The target is a bacterial DUF6881 domain-containing protein.

Target sequence: MEYIDVLWHHSFPDEPVRLVSELDAERNEVRKLEFFADGHVDFADADQCSGGTWLGQVPCPPLSEINEQHEFTGTTMEAVAFEELWRRFGPA

Starting nanobody, numbered sequentially along the chain: QLQLVESGGGLVQAGGSMRLSCAASGTVRPYSMGWHRQAPGKQRELVAKIYRGSTDYDDSVKGRFTISRDNTKNTVYLQMNSLKVEDTAVYYCAASGNKLSNWDYWGQGTQVTVSS

The predicted pose of the binder on its target:
């Protein structure tokens, strides 16, 4: 599993400003958190989602390709940090 | 998998209007869709992009072109008004299957020719 933390720089009111993803070996999204400017957080996994958030249906590109796009700033994160976010903001 | 089919292109006089359609079919639900164009001798450029709830336009078409989406038909449209000769190009529909990816799927293109 790989974990990424991506900031999305934009002024759209209804798109997330931060996307945190758990990726499998083929870089398919397995779990995802979307953080919005108003402070609410939506999630998605294979079974359920909140709000209008859902798992991507093509593999996530490498961080190097994501970071070539001016609107994104992406880094890796540790599995422990992801699990803490998932516990706080994922499904009950 | 996603297939994109453009329609609506053709010949129009400068100052006129034209509407392009792009029907999407397949098993993938696209996050975003957009229109690109490529004029003779130029690189392909993004014209308009539609996300779930927001739109974005190239400065050269703002106020003249409108992108819209019919989720019930999985179709995106480009309404082009006040057309100029420099809008002459092949117009391509494109789609993304992941919010962090760029254009994963492309249509075949439709020619738009604006005559003076």

Every structure described here, and every gain, loss or lack of change in binding, was computed rather than measured.

## Design 1: S54I

The edit S54I, in the binder's CDR2, decreased predicted affinity. Serine had rested against target F12 and hydrogen-bonded to target D14. Isoleucine kept the F12 contact but had no hydroxyl for the bond. Binder Y51 also came away from target W8 and F12, and binder N98 lost its bond to the target V58 backbone, suggesting that the branched side chain disturbed the wider fit. The starting design was retained.

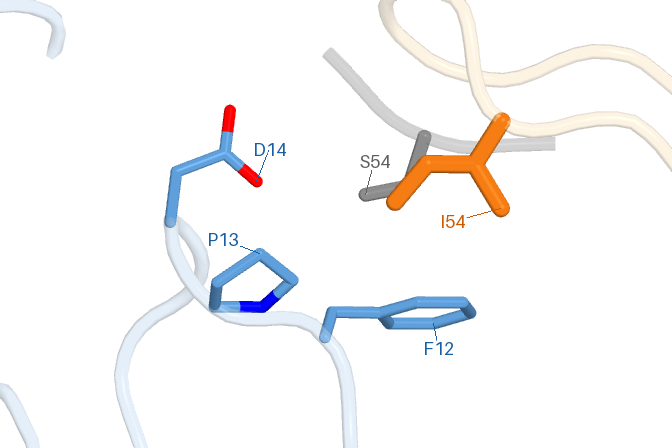
S54I beside target F12, P13 and D14, with the old side chain in gray, the new one in orange and target residues in blue. Each close-up shows one of several predicted models, with close polar atoms joined by dashes; a bond that most other predictions lack is treated as absent in the text.

## Design 2: K99I

With K99I in CDR3, the nanobody was predicted to bind more tightly. Lysine had formed salt bridges with target E15 and E34 while leaning on L19. Isoleucine settled against target W8, P16 and L19, a nonpolar patch well suited to it. The acids found a new partner in binder R52, which also came to lie against target W54. The gain probably came from adding hydrophobic packing while keeping those charges paired. This became the best design so far.

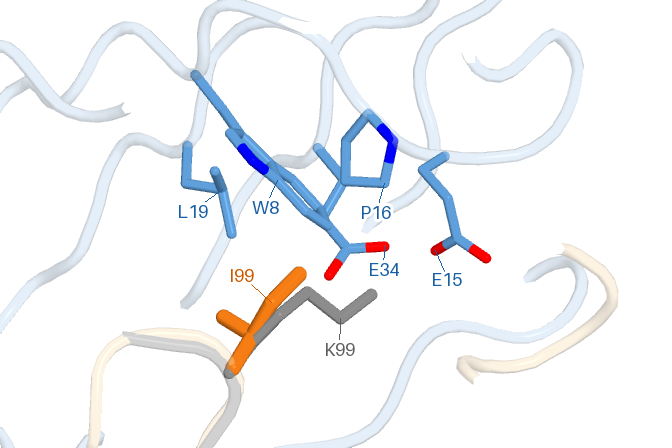
K99I among target W8, E15, P16, L19 and E34.

## Design 3: R52N

Adding R52N in CDR2 gave what was expected to be a weaker binder than K99I alone. Besides its salt bridges to target E15 and E34, arginine had hydrogen-bonded to the target G52 backbone and, through its own backbone, to E15. The shorter, neutral asparagine kept only the contact with target W54. A new bond from binder S54 to target E15 apparently could not compensate.

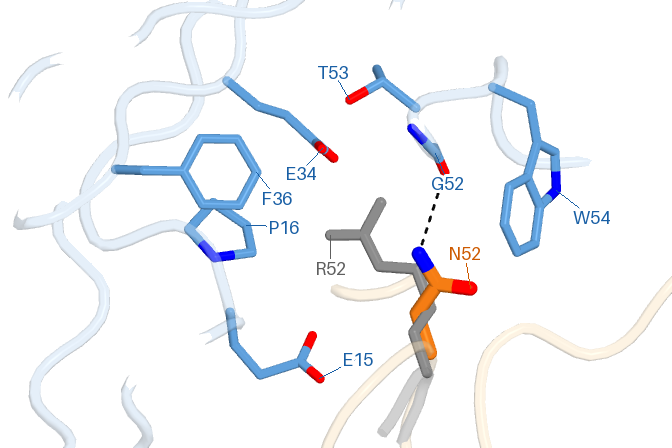
R52N with nearby target residues, including E15, E34, G52 and W54.

## Design 4: Y51F and R52D

Predicted affinity decreased when the CDR2 edits Y51F and R52D were made together. Phenylalanine preserved the tyrosine's contacts with target W8, F12 and E15. Aspartate lost the arginine's interactions and only grazed target E15, bringing a negative charge to an acidic surface. R52D was therefore the likelier cause, although neither edit was tested alone.

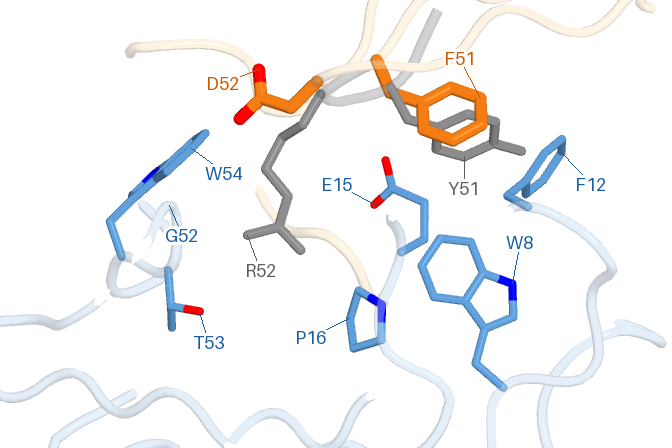
Y51F and R52D near target W8, F12, E15 and W54.

## Design 5: L100T

The CDR3 edit L100T left predicted affinity about the same. Leucine had sat among target V6, C60, I66 and F72, with its backbone hydrogen-bonded to target Q69. Threonine gave up V6 and C60 but held the rest, so filling this hydrophobic site completely seemed unnecessary. The best design so far still carried only K99I.

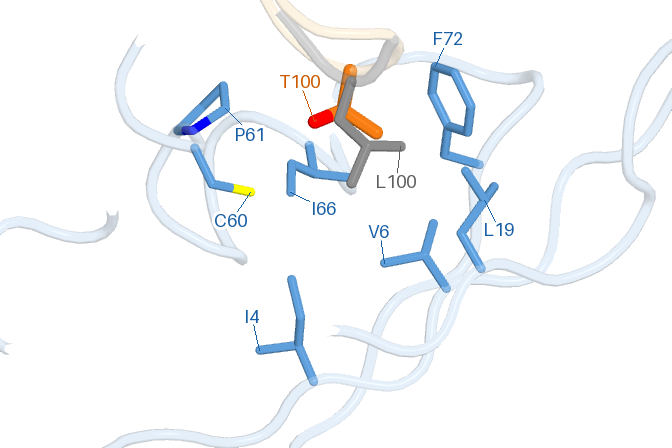
L100T at the site lined by target V6, C60, I66 and F72.

## Design 6: R52S

The R52S design was predicted to bind more weakly. Serine could hydrogen-bond to target E15, but the salt bridges went, along with the contacts to target G52 and W54. As with asparagine, polarity alone appeared a poor substitute for reach and positive charge.

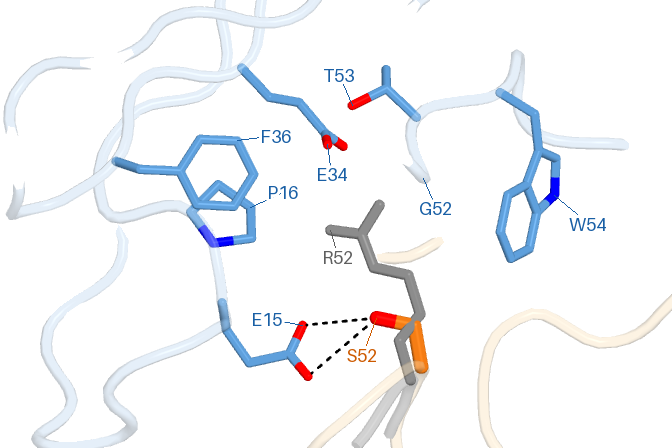
R52S shown with target E15, E34, G52 and W54.

## Design 7: R52K

R52K made little difference to predicted affinity. Lysine retained the salt bridge to target E34, the backbone bond to target E15 and the contact with target W54, though it lost the E15 salt bridge and the G52 bond. Set beside the other substitutions, this suggested that a long, positively charged side chain was what mattered. Arginine stayed in place.

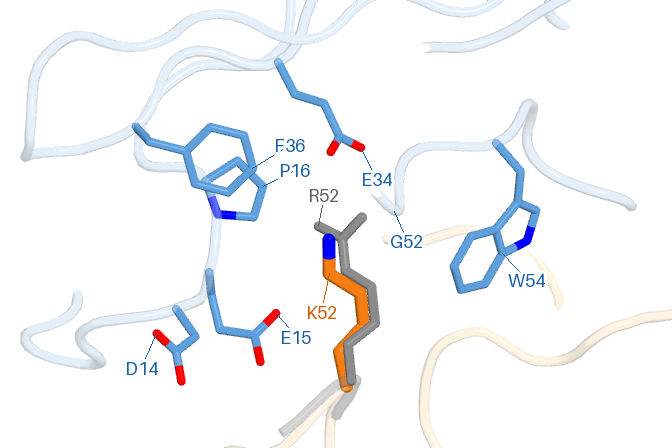
R52K and its target neighbors, including E15, E34 and W54.

## Design 8: V28L and G97A

Combining V28L in CDR1 with G97A in CDR3 sharply decreased predicted affinity. Leucine lost the valine's contact with target Q57. Alanine kept the glycine's main-chain hydrogen bond to Q57 and added packing against target Q57 and V58, yet binder Y31 lost target E15 and W54, and binder Y51 lost target W8. A methyl group where the backbones meet may have shifted the binder, but its effect could not be separated from that of V28L.

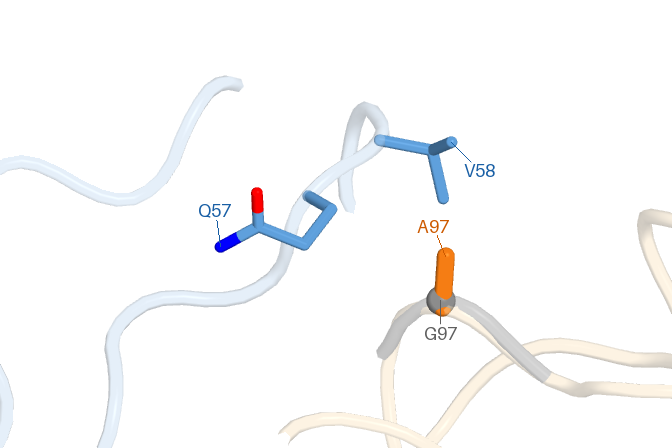
G97A next to target Q57 and V58.

## Design 9: P30V

With P30V in CDR1, the nanobody was expected to bind about as well as the best design so far. Proline and valine each only brushed target W54, which may explain the indifference. Binder S54 gained a hydrogen bond to target D14 without evident benefit, and the edit was not kept.

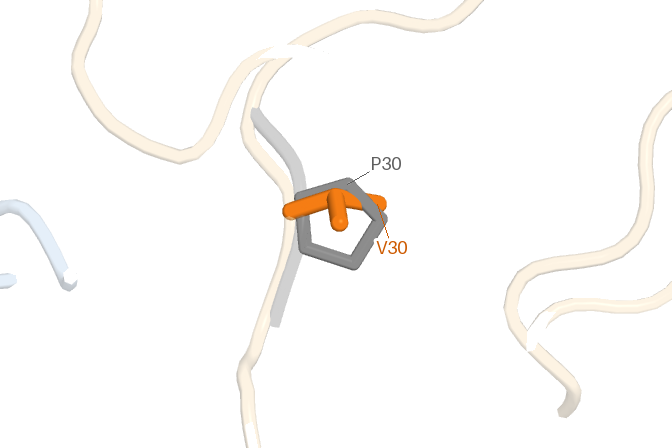
P30V, with no target residue close enough to be drawn.

## Design 10: L100V

Predicted affinity held steady with L100V. Valine let go of target V6 and C60, picked up P61, and preserved the contacts with I66 and F72 and the backbone bond to Q69. Those last interactions were common to leucine, threonine and valine, and looked like the core of this site. Leucine was retained.

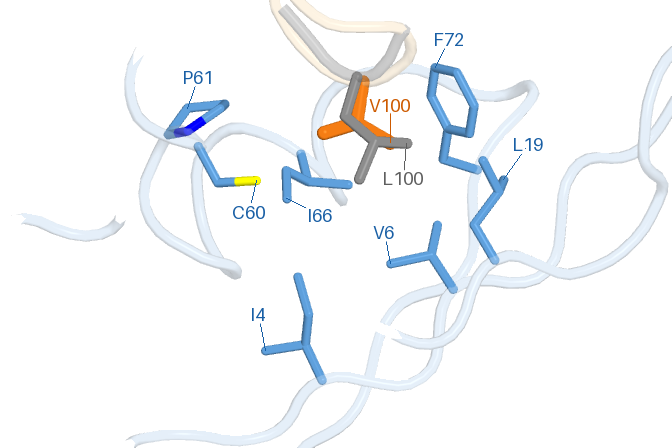
L100V among target V6, C60, P61, I66 and F72.

## Design 11: G97A and L100S

The CDR3 pair G97A and L100S was expected to make a much weaker binder. The complex could not be modelled reliably, so there were no new contacts to interpret. G97A had now appeared in two large predicted losses, which cast suspicion on it, but serine might also have been too small and polar for target I66 and F72.

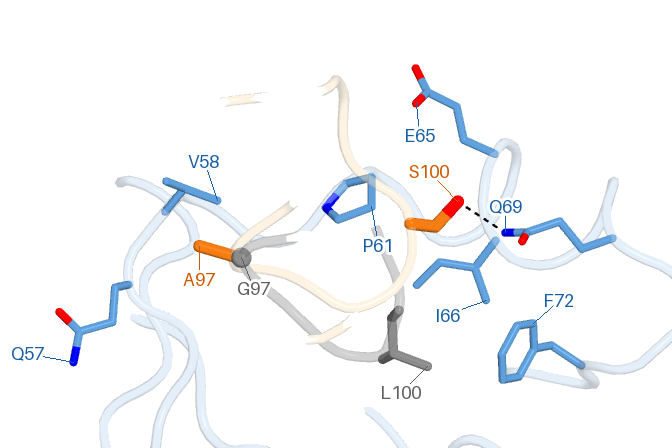
G97A and L100S with target residues including Q57, V58, I66 and F72.

## Design 12: Y31G

Y31G in CDR1 caused a large decrease in predicted affinity. Tyrosine had lain against target W54 and hydrogen-bonded to target E15, whereas glycine made no lasting contact. The losses spread into CDR2, where Y51 left target F12 and R52 lost hydrogen bonds to target E15 and G52. The ring may thus have supported the neighboring loop, and glycine may also have loosened CDR1.

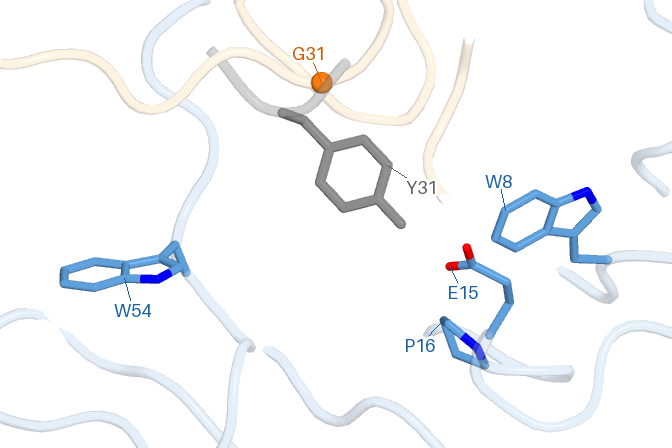
Y31G near target W8, E15, P16 and W54.

## Design 13: D56F

The nanobody carrying D56F in CDR2 was predicted to bind far more weakly. Aspartate had rested against target F12. Although an aromatic partner for that ring might seem attractive, phenylalanine found no stable contact with the target. CDR1 also rearranged, with Y31 moving from target E15 and W54 to Q57. The bulky ring probably did not fit, but the contacts did not fully explain the size of the loss.

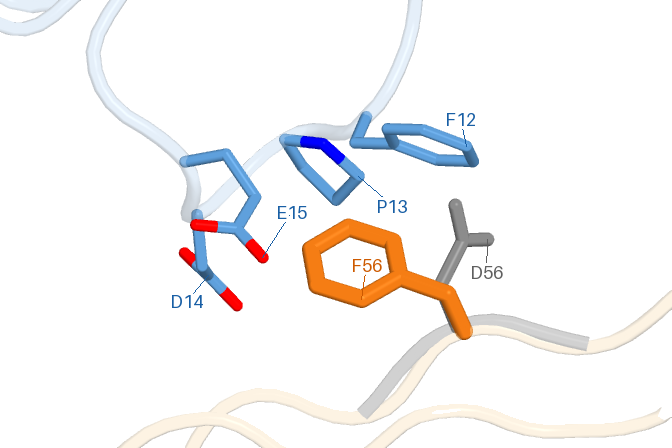
D56F near target F12, P13, D14 and E15, with the old binder laid onto the new pose.

## Design 14: G53Y and N102L

Predicted affinity increased with G53Y in CDR2 and N102L in CDR3. Glycine had scarcely reached target E15, while tyrosine lay against target D14 and bonded to E15 through its backbone. Leucine made glancing contact with target Q69, where asparagine had had no steady partner. In CDR1, P30 came onto target W54 and Q57, and Y31 shifted to Q57.

The same CDR1 shift had accompanied D56F, so it was unlikely to explain the gain alone. The tyrosine's contacts offered a plausible reason, but neither edit was isolated. Both joined K99I in the best design so far.

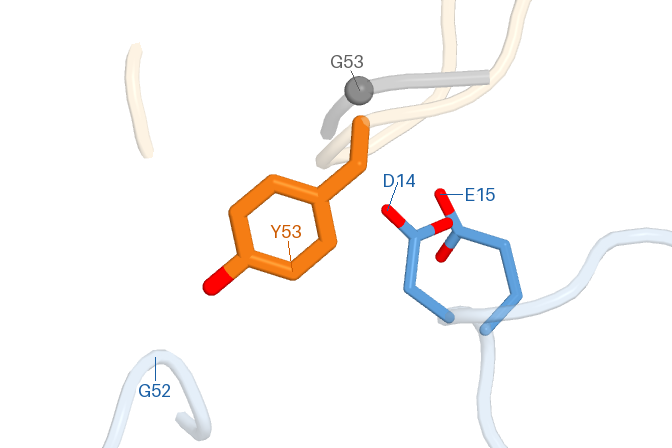
G53Y beside target D14, E15 and G52.

## Design 15: S54V

On this new background, S54V greatly decreased predicted affinity. Serine had nestled against target F12 and E15, with a backbone hydrogen bond to E15. Valine added contact with target D14, but the backbone bonds to E15 from binder positions 53 and 54 disappeared. Together with S54I, this suggested that a branched hydrophobic residue kept CDR2 from seating properly against the acidic target loop.

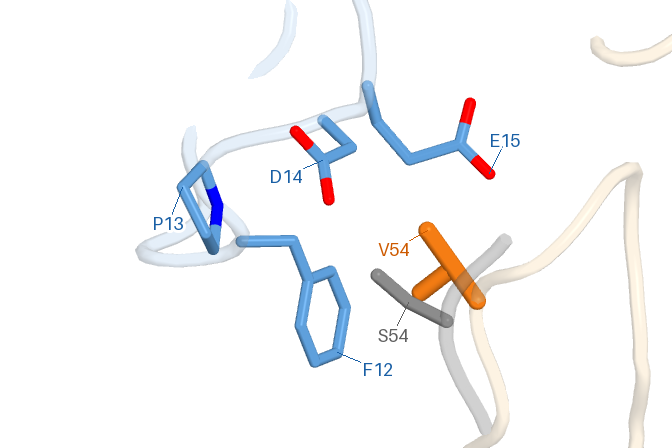
S54V against target F12, P13, D14 and E15.

## Design 16: Y51V

Y51V in CDR2 was expected to yield a weaker binder. Tyrosine had spanned target W8, F12 and E15, but valine reached only E15. CDR1 also traded packing for hydrogen bonds. Since phenylalanine had earlier preserved the tyrosine's contacts, a ring seemed to be what reached the target's aromatic residues.

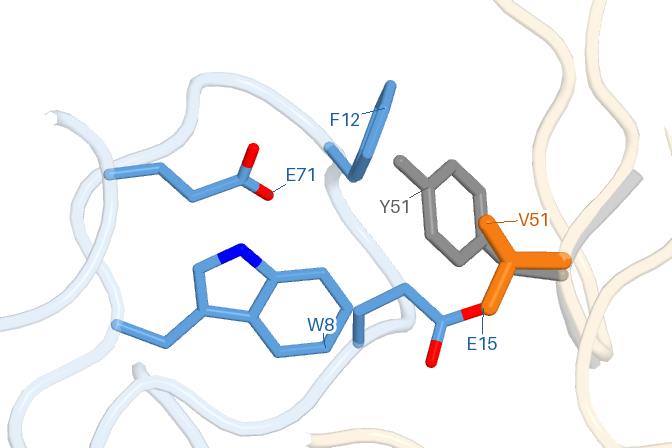
Y51V with target W8, F12, E15 and E71.

## Design 17: L100T

When L100T was tried again, now alongside G53Y and N102L as well as K99I, the nanobody was predicted to bind more tightly. Threonine shed the leucine's contacts with target V6 and P61 but kept I66, F72 and the backbone bond to Q69. Next door, binder I99 regained contact with target L19. The smaller residue may have let CDR3 settle better in this background, though the contacts did not clearly explain why the same edit had been neutral before. It was kept.

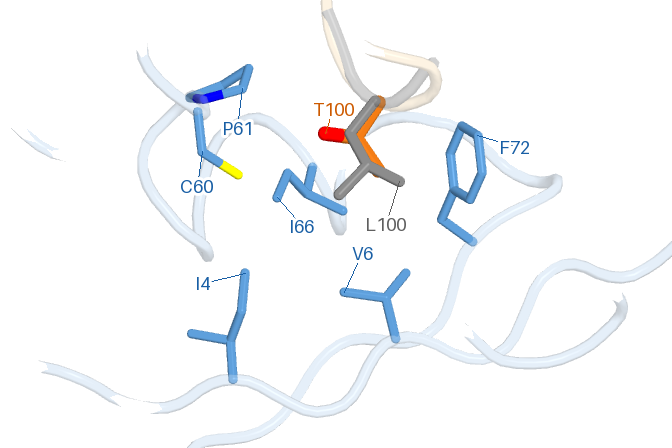
L100T surrounded by target V6, C60, P61, I66 and F72.

## The final design and the target's preferences

Design 17 was the best overall. It carried G53Y, K99I, L100T and N102L, had a confidently modelled interface, and was expected to be a much stronger binder than the starting nanobody.

Final sequence: QLQLVESGGGLVQAGGSMRLSCAASGTVRPYSMGWHRQAPGKQRELVAKIYRYSTDYDDSVKGRFTISRDNTKNTVYLQMNSLKVEDTAVYYCAASGNITSLWDYWGQGTQVTVSS

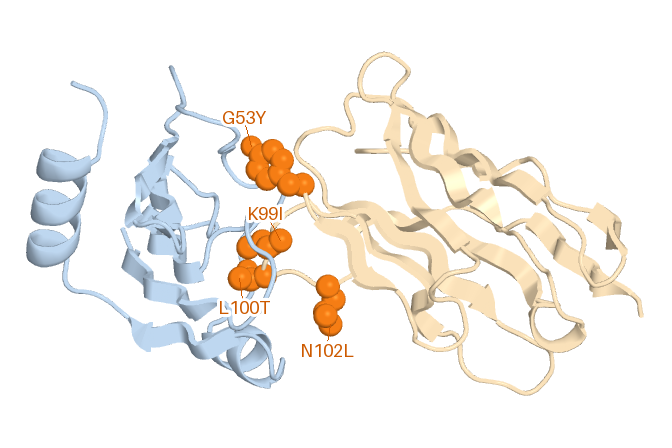
The whole final complex, with the target in pale blue, the binder in pale orange and the side chains that differ from the start as orange spheres.

In the binder's CDR2, the predictions favor an aromatic residue at 51 against target W8 and F12, and a long positive residue at 52, arginine or lysine, facing target E15 and E34. They also favor a small serine at 54 and the original aspartate at 56, both beside target F12. Tyrosine at 53 is supported as a pair with leucine at 102.

In CDR3, they favor a hydrophobic residue at 99 against target W8 and L19. Position 100 accepts several side chains that reach target I66 and F72 while the backbone bonds to Q69, with threonine preferred to leucine in the final context. Glycine is the safer choice at 97, where the main chain pairs with target Q57, although alanine was never tested alone. In CDR1, they favor keeping Y31, while position 30 tolerated valine.

The changes to avoid, on these predictions, are short neutral or acidic residues at binder position 52, branched hydrophobic residues at 54, a bulky ring at 56, and removal of the rings at 31 and 51.